# Minibinder variants against a C_GCAxxG_C_C family protein

The target was a C_GCAxxG_C_C family protein from Pseudomonadota.

Target sequence: MTNAPRMAANYAEELFASGFFCAESVLLALARAQGIESDVLPRIATAFCSGMARTCGTCGALTGAMMGIGLGSGRTAQTDSVQATYEATRQLINAFEAEFGSRDCHSLLGCDLGTQEGQATFRQDRLGRKCAEYTRRATEIAVEVLNQTAA

Starting binder sequence: GIPPNSEEFREEAKQIYLEVYRRNGGHMDLEASLEASRAIRALAGEDDPDFFDAYFDLFEELIDYAKKAQ

Here is the predicted structure of the unmutated complex.
């Protein structure tokens, strides 16, 4: 069954606006789109938020989407292939980078969230809007990718 | 609706957040968080373009206010 990318993205953005962070919001939205609910999901995503806990790592919207792809296509046995998940993940990352020019939180926002200066810049320049856009788009791309591989 | 960048919006948002916070015993899980954000969004109107920035900027203040007021 395919899910509407826009509906999932609206939910992810709503979660982000409600006080959850990027990786949590995207993962929860993708899980919901796949009929999965669990308190474990936001907990495992928290460490990836803010560019991996403000270390200038990968954008949390992207890592949240990777985890969401894993919910649908990940393996539970070492004898199962990783190919479907790897292909979906590559498509997600390639599309995200093509649209935004980077996968790294620091590069995307233009500031280092791990510093007081970076936190001040984030607030002053209202960079939360950019994070909301990444949250929406990563969710949309992931749903589109999942729909292609589920066929 | 109430302009999201107004003092009236800020004060109403605090009261709504506090009410939901108290009803949930100070535990703002997914459902409680969505309840609060949806009620606060309604103050501004569904499609107000300024809601996101206003609520996003206000969020830490709402939590702090609720914790102090309990």
């Amino acid at each position: 069954m395919t899910n509407a990318p826009r509906m999932a993205a609206n939910y992810a953005e709503e979660l982000f606006a409600s006080g959850f962070f990027c990786a949590e919001s995207v993962l929860l939205a993708l899980a919901r789109a796949q009929g999965i609910e669990s308190d474990v999901l936001p907990r495992i995503a928290t460490a990836f938020c803010s560019g991996m806990a403000r270390t200038c790592g990968t954008c949390g919207a992207l890592t949240g989407a990777m985890m969401g792809i894993g919910l649908g296509s990940g393996r539970t046995a070492q004898t199962d292939s990783v190919q479907a998940t790897y292909e979906a993940t590559r498509q997600l990352i390639n599309a995200f980078e093509a649209e935004f020019g980077s996968r790294d939180c620091h590069s995307l926002l233009g500031c280092d969230l791990g510093t007081q200066e970076g936190q001040a810049t984030f607030r002053q320049d209202r960079l939360g809007r950019k994070c909301a856009e990444y949250t929406r788009r990563a969710t949309e791309i992931a749903v589109e990718v999942l729909n292609q591989t589920a066929a | 609706g109430i302009p999201p960048n107004s003092e009236e919006f800020r004060e109403e948002a605090k009261q709504i957040y506090l009410e939901v916070y108290r009803r949930n015993g100070g535990h703002m899980d997914l459902e409680a968080s969505l309840e609060a954000s949806r009620a606060i969004r309604a103050l501004a109107g569904e499609d107000d373009p300024d809601f996101f920035d206003a609520y996003f900027d206000l969020f830490e203040e709402l939590i702090d206010y609720a914790k102090k007021a309990q």

All structures and outcomes below were predicted computationally, and none was tested by experiment.

## Binder helix 3 and its surroundings

The first mutant, His27Arg/Phe56Gln, was predicted to bind more strongly than the starting design. On binder helix 3, Phe56 had rested against target Phe16, Phe122 and Gly128, whereas Gln56 hydrogen-bonded to the backbone of target Ala17. Binder Phe59 also gained contact with target Ser18. Neither residue at binder loop position 27 held a steady contact, so the hydrogen bond was a plausible, though not isolated, source of the gain. This mutant became the incumbent, the best design so far and the parent of subsequent mutants.

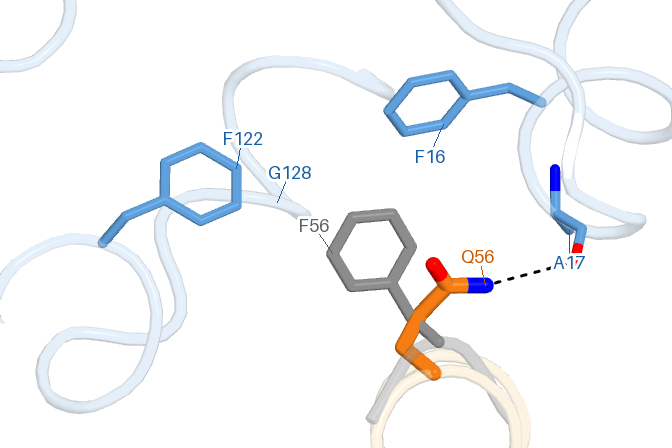
Phe56Gln, with the old side chain in gray, the new one in orange, and target Phe16, Ala17, Phe122 and Gly128 in blue. Dashes in these pictures mark polar contacts in a single prediction; the discussion ignores those that don't recur across predictions.

Ser33His/Ser37Gln/Asp50Glu/Asp53Trp seemed to diminish predicted affinity greatly, and the mutant could not be placed reliably on the target. The helix 2 serines had lain against target Phe20 and Ser18, binder Asp53 had formed a salt bridge with target Arg129, and binder Asp50 had no lasting contact. Crowding at the serine positions or loss of the charge pair could have been responsible.

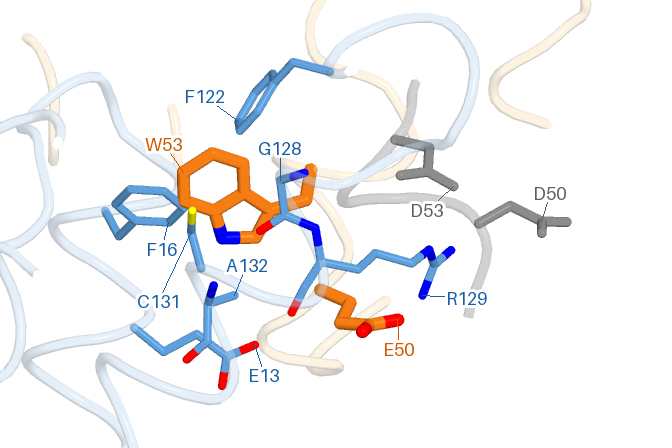
Asp53Trp and Asp50Glu, laid onto the incumbent's pose, with target residues including Phe16, Gly128 and Arg129.

Asp50Lys/Gln56Asp/Phe59Val was predicted to render the binder far less potent at binding than the incumbent. Its binding geometry was uncertain. Aspartate is shorter than glutamine and lacks its amide donor, so it may have lost the bond to the backbone of target Ala17, while valine offered less reach toward target Ser18 and Gly19.

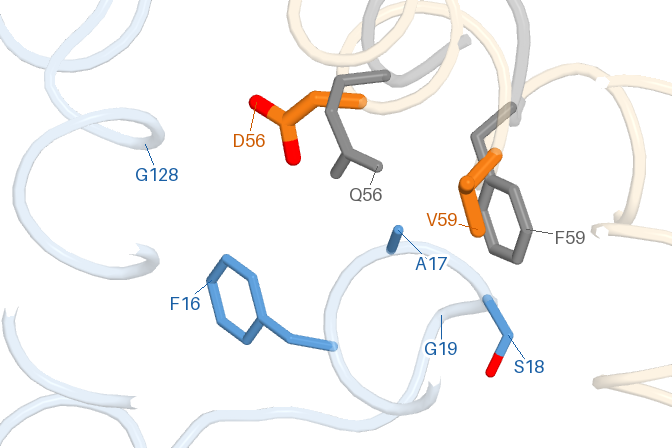
Phe59Val and Gln56Asp with target Phe16, Ala17, Ser18 and Gly19.

Ser37Val/Pro49Glu/Gln56Phe was evaluated next and was computed to bind far more weakly, with no dependable model of the complex. In the incumbent, binder Ser37 met target Ser18, and the backbone of binder loop residue Pro49 hydrogen-bonded to target Arg129. Removing the proline may have loosened that loop, and the restored phenylalanine could not supply glutamine's hydrogen bond to target Ala17.

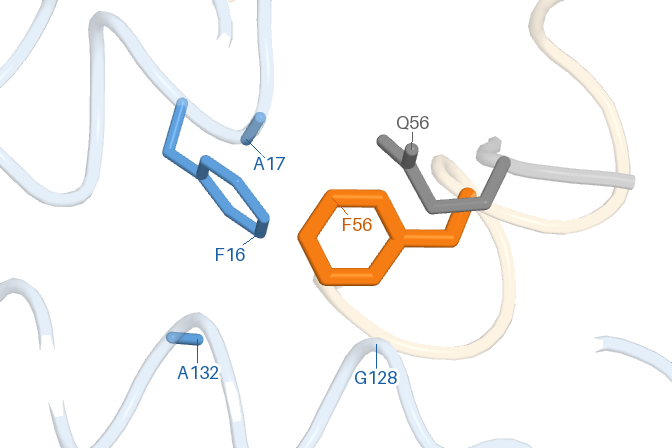
Gln56Phe with target Phe16, Ala17, Gly128 and Ala132.

Asp29Leu/Arg38Pro/Phe59Val appeared to lower modelled affinity sharply and left the binder's placement unresolved. Binder Asp29 had only grazed target Phe20, but binder Arg38 had formed a salt bridge with target Glu14. Proline removed that charge and may have distorted helix 2, while valine again shortened the side chain facing target Ser18 and Gly19.

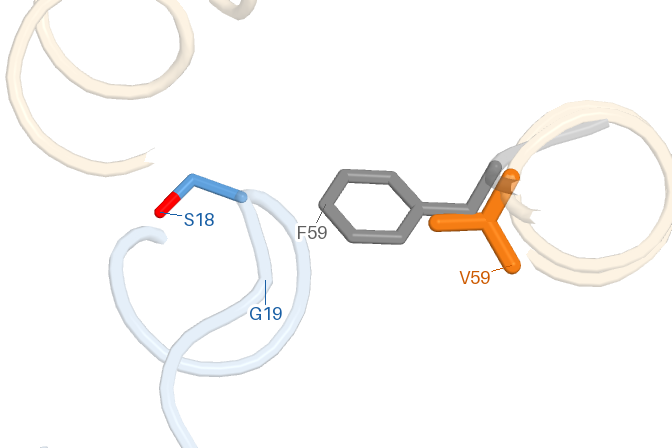
Phe59Val, laid onto the incumbent's pose, with target Ser18 and Gly19.

Leu30Phe/Leu34Tyr/Asp53Gln/Phe59Ser was expected to make the binder much less potent, and no trustworthy arrangement emerged. On helix 2, binder Leu30 had contacted target Leu15 and Phe20, and binder Leu34 had covered target Tyr11, Glu14 and Leu15. Both grew into aromatics while helix 3 lost a salt-bridging charge and a ring, so no single replacement could be blamed.

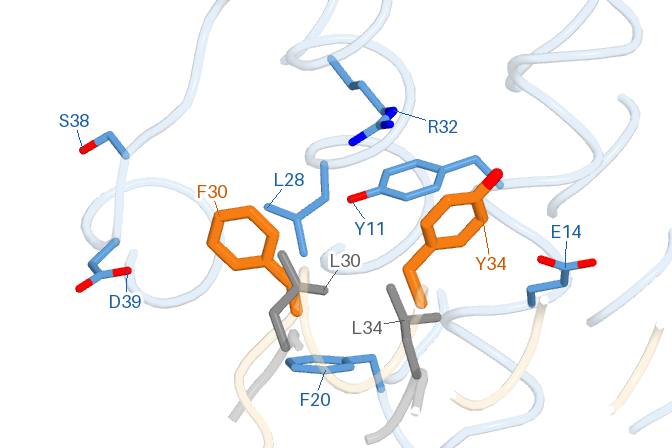
Leu30Phe and Leu34Tyr with target residues including Tyr11, Glu14, Phe20 and Leu28.

## Around binder position 52

The Phe52Val/Tyr55Phe/Phe59Val mutant was predicted to bind much more weakly than the incumbent. Binder Phe52 had spanned two target helices, touching Phe16 and Ala17 on one and Gly128, Arg129 and Ala132 on the other. Valine probably covered too little of this surface, although the new contacts could not be established. Binder Tyr55, beside target Ala17, also lost its hydroxyl, and position 59 lost its ring.

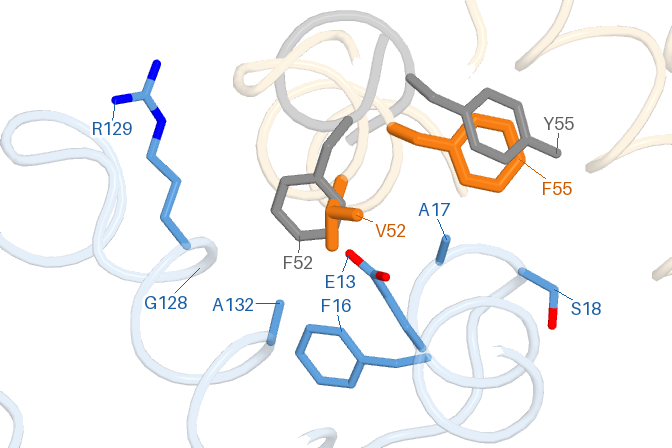
Phe52Val and Tyr55Phe with target residues including Phe16, Ala17, Arg129 and Ala132.

Leu34Val/Phe52Asp/Asp53Trp/Tyr55Thr seemed to diminish computed affinity. Binder Val34 only brushed the target, and binder Asp52 traded aromatic packing for a probably repulsive position near target Glu13. Binder Trp53 lay against target Arg126, Gly128 and Arg129 without a salt bridge, while binder Thr55 still met target Ala17. The links from binder Pro49 to target Arg129 and from binder Asp57 to target Arg126 also disappeared.

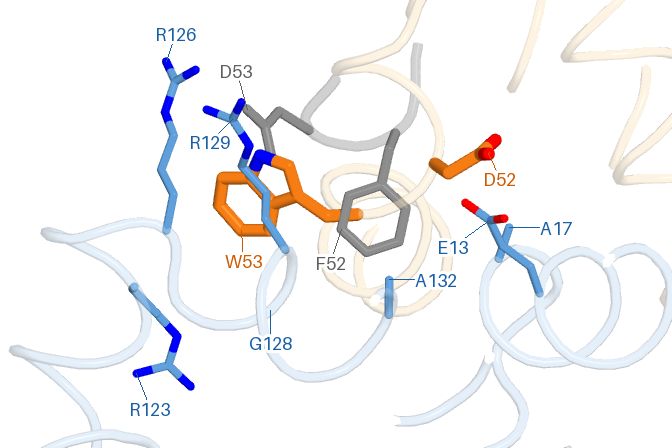
Phe52Asp and Asp53Trp with target residues including Glu13, Arg126, Gly128 and Arg129.

Ser33Leu/Phe52Met/Asp53Ser was modelled as leaving the binder far less potent, without a well-defined orientation on the target. Flexible methionine may have been a poor substitute for the phenylalanine ring, and serine could not keep the salt bridge to target Arg129. Leucine also added bulk where a small side chain had met target Phe20.

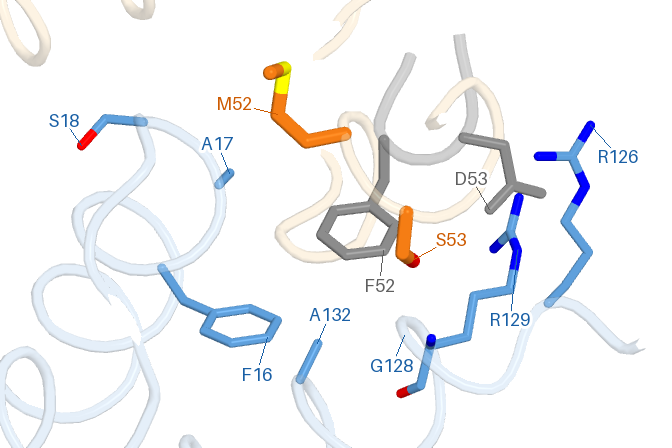
Phe52Met and Asp53Ser, laid onto the incumbent's pose, with target residues including Phe16, Ala17, Arg126 and Arg129.

## Binder helix 2 and the charged contacts

Gly1Gln/Gln15Glu/Leu30Ala gave a binder predicted to bind far more strongly than the incumbent. Binder positions 1 and 15 had no steady target contact before or after. Binder Ala30 kept contact with target Phe20 but gave up target Leu15, and binder Arg27 gained a salt bridge with target Asp39. The smaller side chain may have let the neighbouring loop settle closer, though its effect was not tested alone. All three replacements were carried forward in the new incumbent.

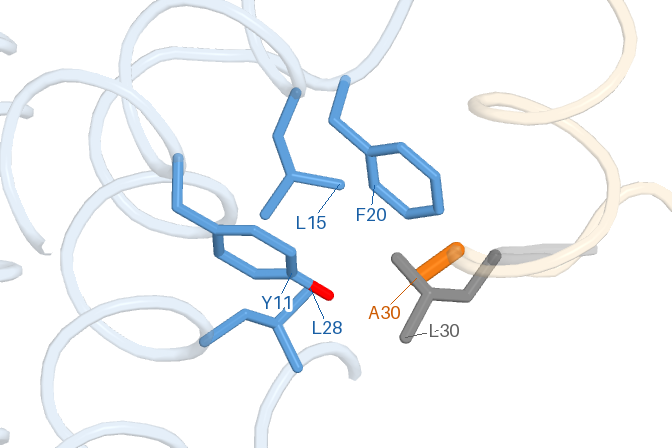
Leu30Ala with target Tyr11, Leu15, Phe20 and Leu28.

Met28Glu/Leu34Ala/Arg38His/Asp57Leu seemed to reduce predicted affinity severely, and the modelled complex was unreliable. Binder Met28 had made only glancing contact with target Phe20. The larger costs probably lay in trimming the leucine that covered target Tyr11, Glu14 and Leu15, and in removing salt-bridge partners of target Glu14 and Arg126.

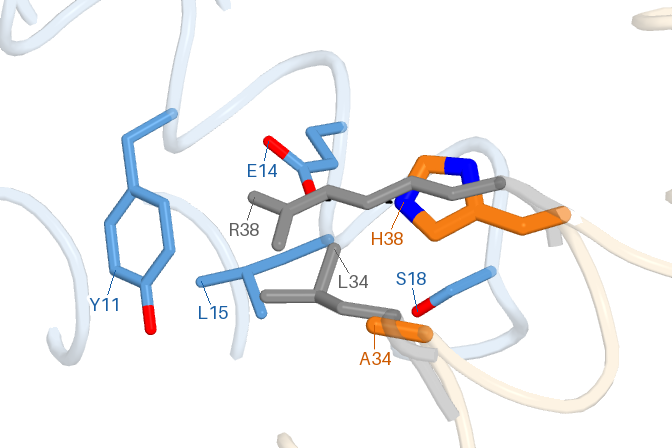
Leu34Ala and Arg38His with target Tyr11, Glu14, Leu15 and Ser18.

Met28Tyr/Asp53Ala/Asp57Asn was predicted to render the binder far less potent. In the incumbent, binder Asp53 paired with target Arg126 and Arg129, and binder Asp57 with target Arg126. Neutralising both acids plausibly weakened attraction to this basic patch. With the mutant's position uncertain, however, an effect of the bulkier loop residue near target Phe20 could not be excluded.

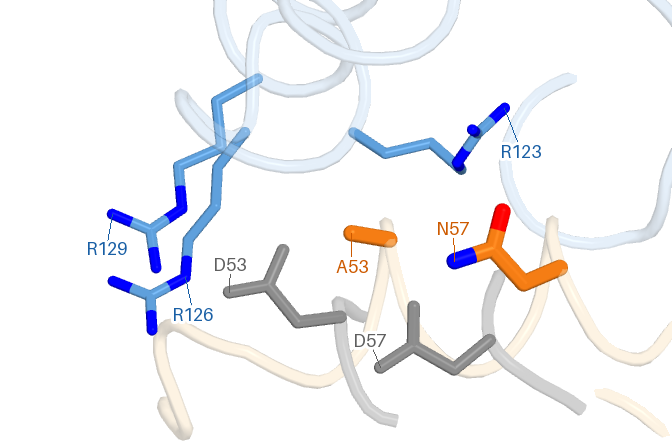
Asp53Ala and Asp57Asn with target Arg123, Arg126 and Arg129.

On evaluation, Ser33Thr/Arg38Leu was computed to bind far more weakly than the incumbent. Binder Thr33 retained contact with target Phe20 and added target Ser18, but binder Leu38 lost both the packing and the salt bridge that arginine had made with target Glu14. The missing charge pair was the more evident explanation, although threonine's extra methyl group may also have fitted poorly.

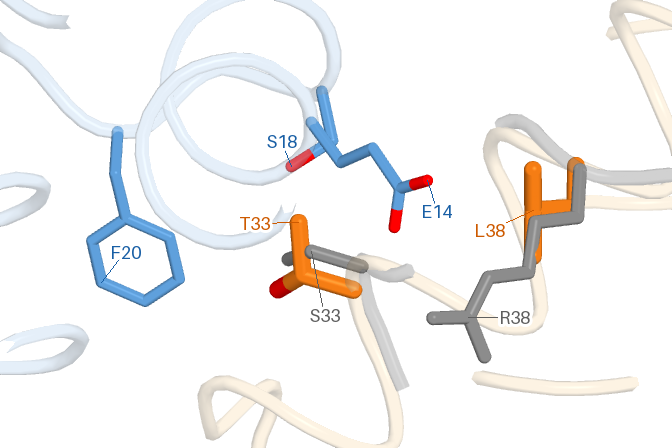
Ser33Thr and Arg38Leu with target Glu14, Ser18 and Phe20.

Ala30Met/Arg38Glu/Phe59Ser appeared to cut modelled affinity steeply, leaving no credible binding mode. The charge reversal would have set an acid opposite target Glu14, presumably turning attraction into repulsion. Methionine also restored bulk near target Phe20, and serine offered little surface to target Ser18 and Gly19.

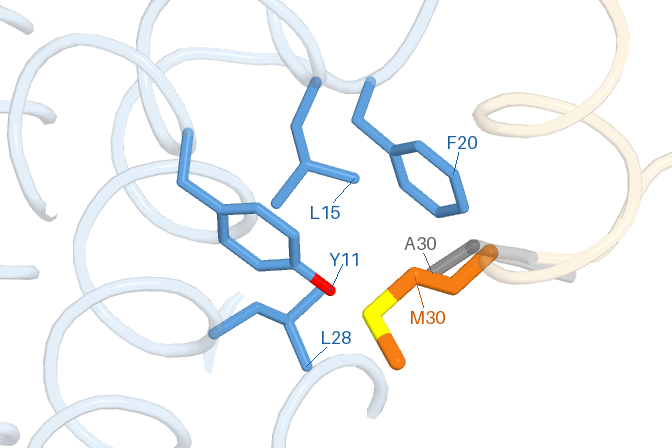
Ala30Met with target Tyr11, Leu15, Phe20 and Leu28.

Arg27Asn/Arg41Val/Asp53Asn/Gln56Met was expected to leave the binder much less potent, and its contacts could not be assigned. Binder Arg41 had only skimmed target Ala17. The other replacements removed charges paired with target Asp39, Arg126 and Arg129, along with the amide bonded to the target backbone, suggesting a cumulative loss of polar anchoring.

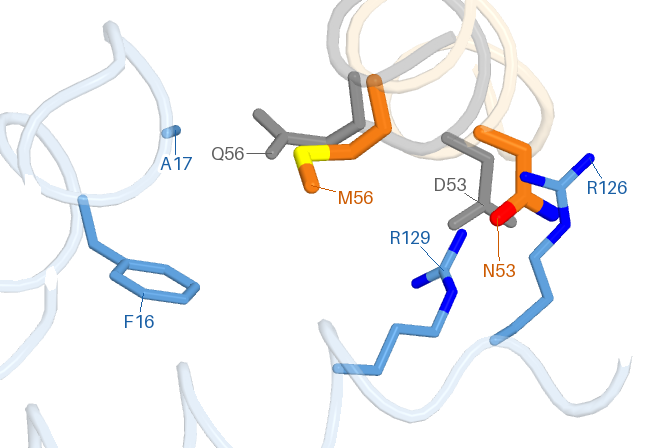
Asp53Asn and Gln56Met, laid onto the incumbent's pose, with target Phe16, Ala17, Arg126 and Arg129.

## The target surface from Tyr11 to Phe20

The Ala30Leu/Leu34Pro/Tyr55Phe mutant was predicted to bind far more weakly, with no convincing fit to the target. Proline lacks the backbone hydrogen that a helix uses for bonding, and may have disrupted binder helix 2 where it crossed target Tyr11, Glu14 and Leu15. Added bulk near target Phe20 and the missing hydroxyl near target Ser18 could also have contributed.

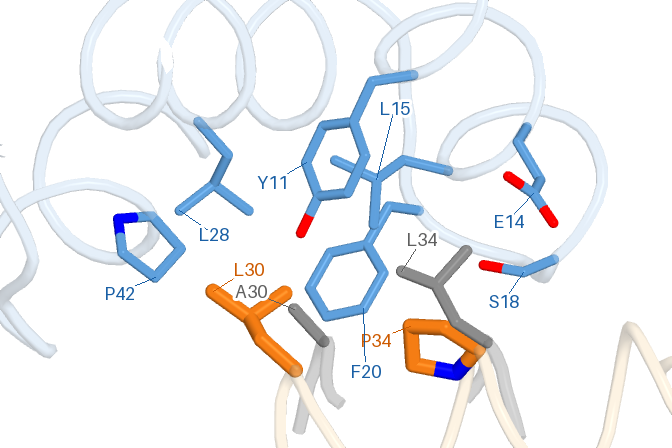
Ala30Leu and Leu34Pro, laid onto the incumbent's pose, with target residues including Tyr11, Glu14, Leu15 and Phe20.

Glu15Gln/Glu31Asn/Leu34Tyr/Phe59Gln seemed to enhance predicted affinity. Binder position 15 still made no steady contact, while binder Asn31 now lightly touched target Tyr11 and Glu37. Binder Tyr34 lay against target Tyr11 and Glu14 but gave up Leu15, and binder Gln59 preserved the contacts with target Ser18 and Gly19, suggesting that reach mattered more there than a ring. Binder Ala30 gained target Leu28, and binder Ser37 left target Ser18 to hydrogen-bond with target Glu14. The replacements could not be credited separately, and all passed into the new incumbent.

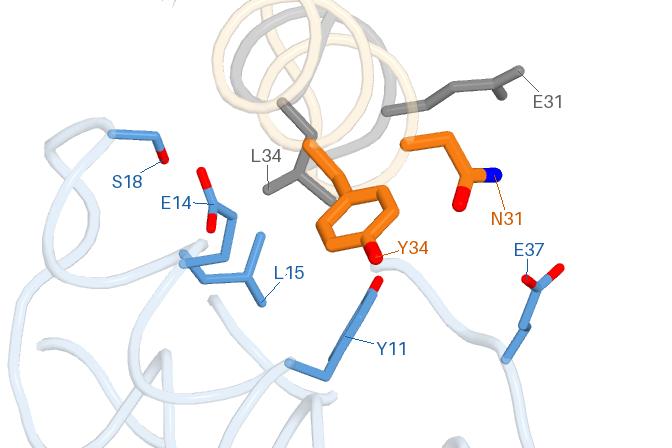
Leu34Tyr and Glu31Asn with target Tyr11, Glu14, Leu15, Ser18 and Glu37.

Arg27His/Ser33Leu was computed to make the binder far less potent than that incumbent. Binder His27 lost the salt bridge to target Asp39, while binder Leu33 touched target Ser18 as well as Phe20. Binder Asn31 gained a hydrogen bond to target Tyr11, and binder Arg41 a salt bridge to target Glu13. However, binder Ala30 left target Leu28, and binder Pro49 and Gln56 lost their hydrogen bonds to target Arg129 and Ala17. The larger leucine, the released loop or both may have shifted the binder.

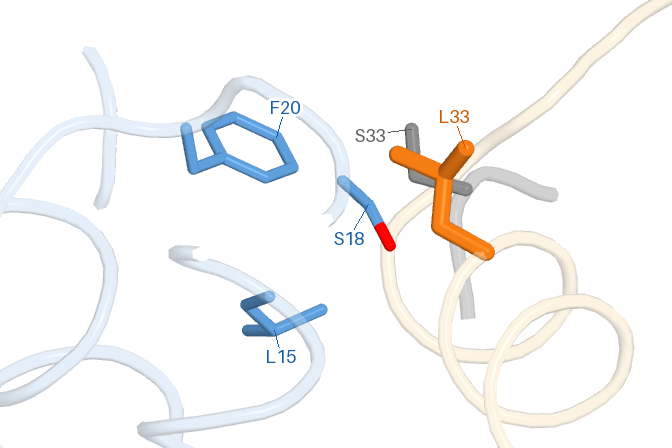
Ser33Leu with target Leu15, Ser18 and Phe20.

## The interface as a whole

The best design overall was the Glu15Gln/Glu31Asn/Leu34Tyr/Phe59Gln mutant, which was predicted to bind far more strongly than the start. With binder position 15 back to glutamine, its net replacements were Gly1Gln/His27Arg/Leu30Ala/Glu31Asn/Leu34Tyr/Phe56Gln/Phe59Gln.

Final binder sequence: QIPPNSEEFREEAKQIYLEVYRRNGGRMDANASYEASRAIRALAGEDDPDFFDAYQDLQEELIDYAKKAQ

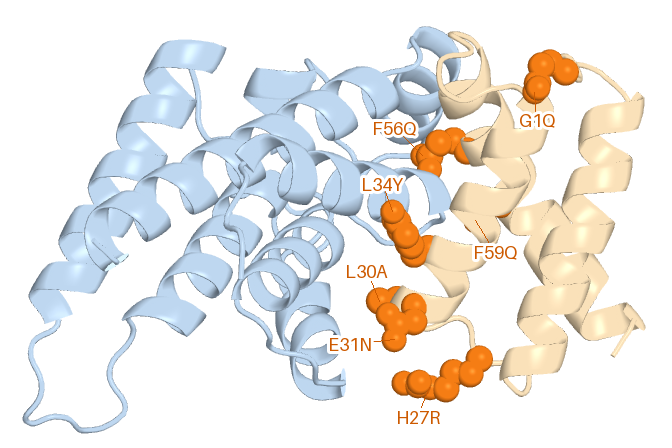
The whole final complex, with the target in pale blue, the binder in pale orange and side chains that differ from the start as orange spheres.

Because every mutant combined replacements, preferences at individual positions remained inferences. The predictions favored complementary charges: binder Arg27 opposite target Asp39, binder Arg38 and Arg41 at target Glu14, and binder Asp53 and Asp57 facing target Arg129 and Arg126.

On binder helix 3, they favored the Phe52 ring spanning two target helices, Tyr55 against target Ala17 and Ser18, and a Gln56 amide bonded to the backbone of target Phe16 and Ala17. Glutamine or phenylalanine at binder position 59 reached target Ser18 and Gly19, and binder Pro49 offered its backbone to target Arg129. On helix 2, they favored small residues at binder positions 30, 33 and 37, with a larger tyrosine or leucine at 34 over target Tyr11 and Glu14.

The predictions disfavored combinations that removed or reversed the paired charges, put proline in helix 2, enlarged binder Ser33, replaced binder Phe52, or shortened binder position 59 to valine or serine.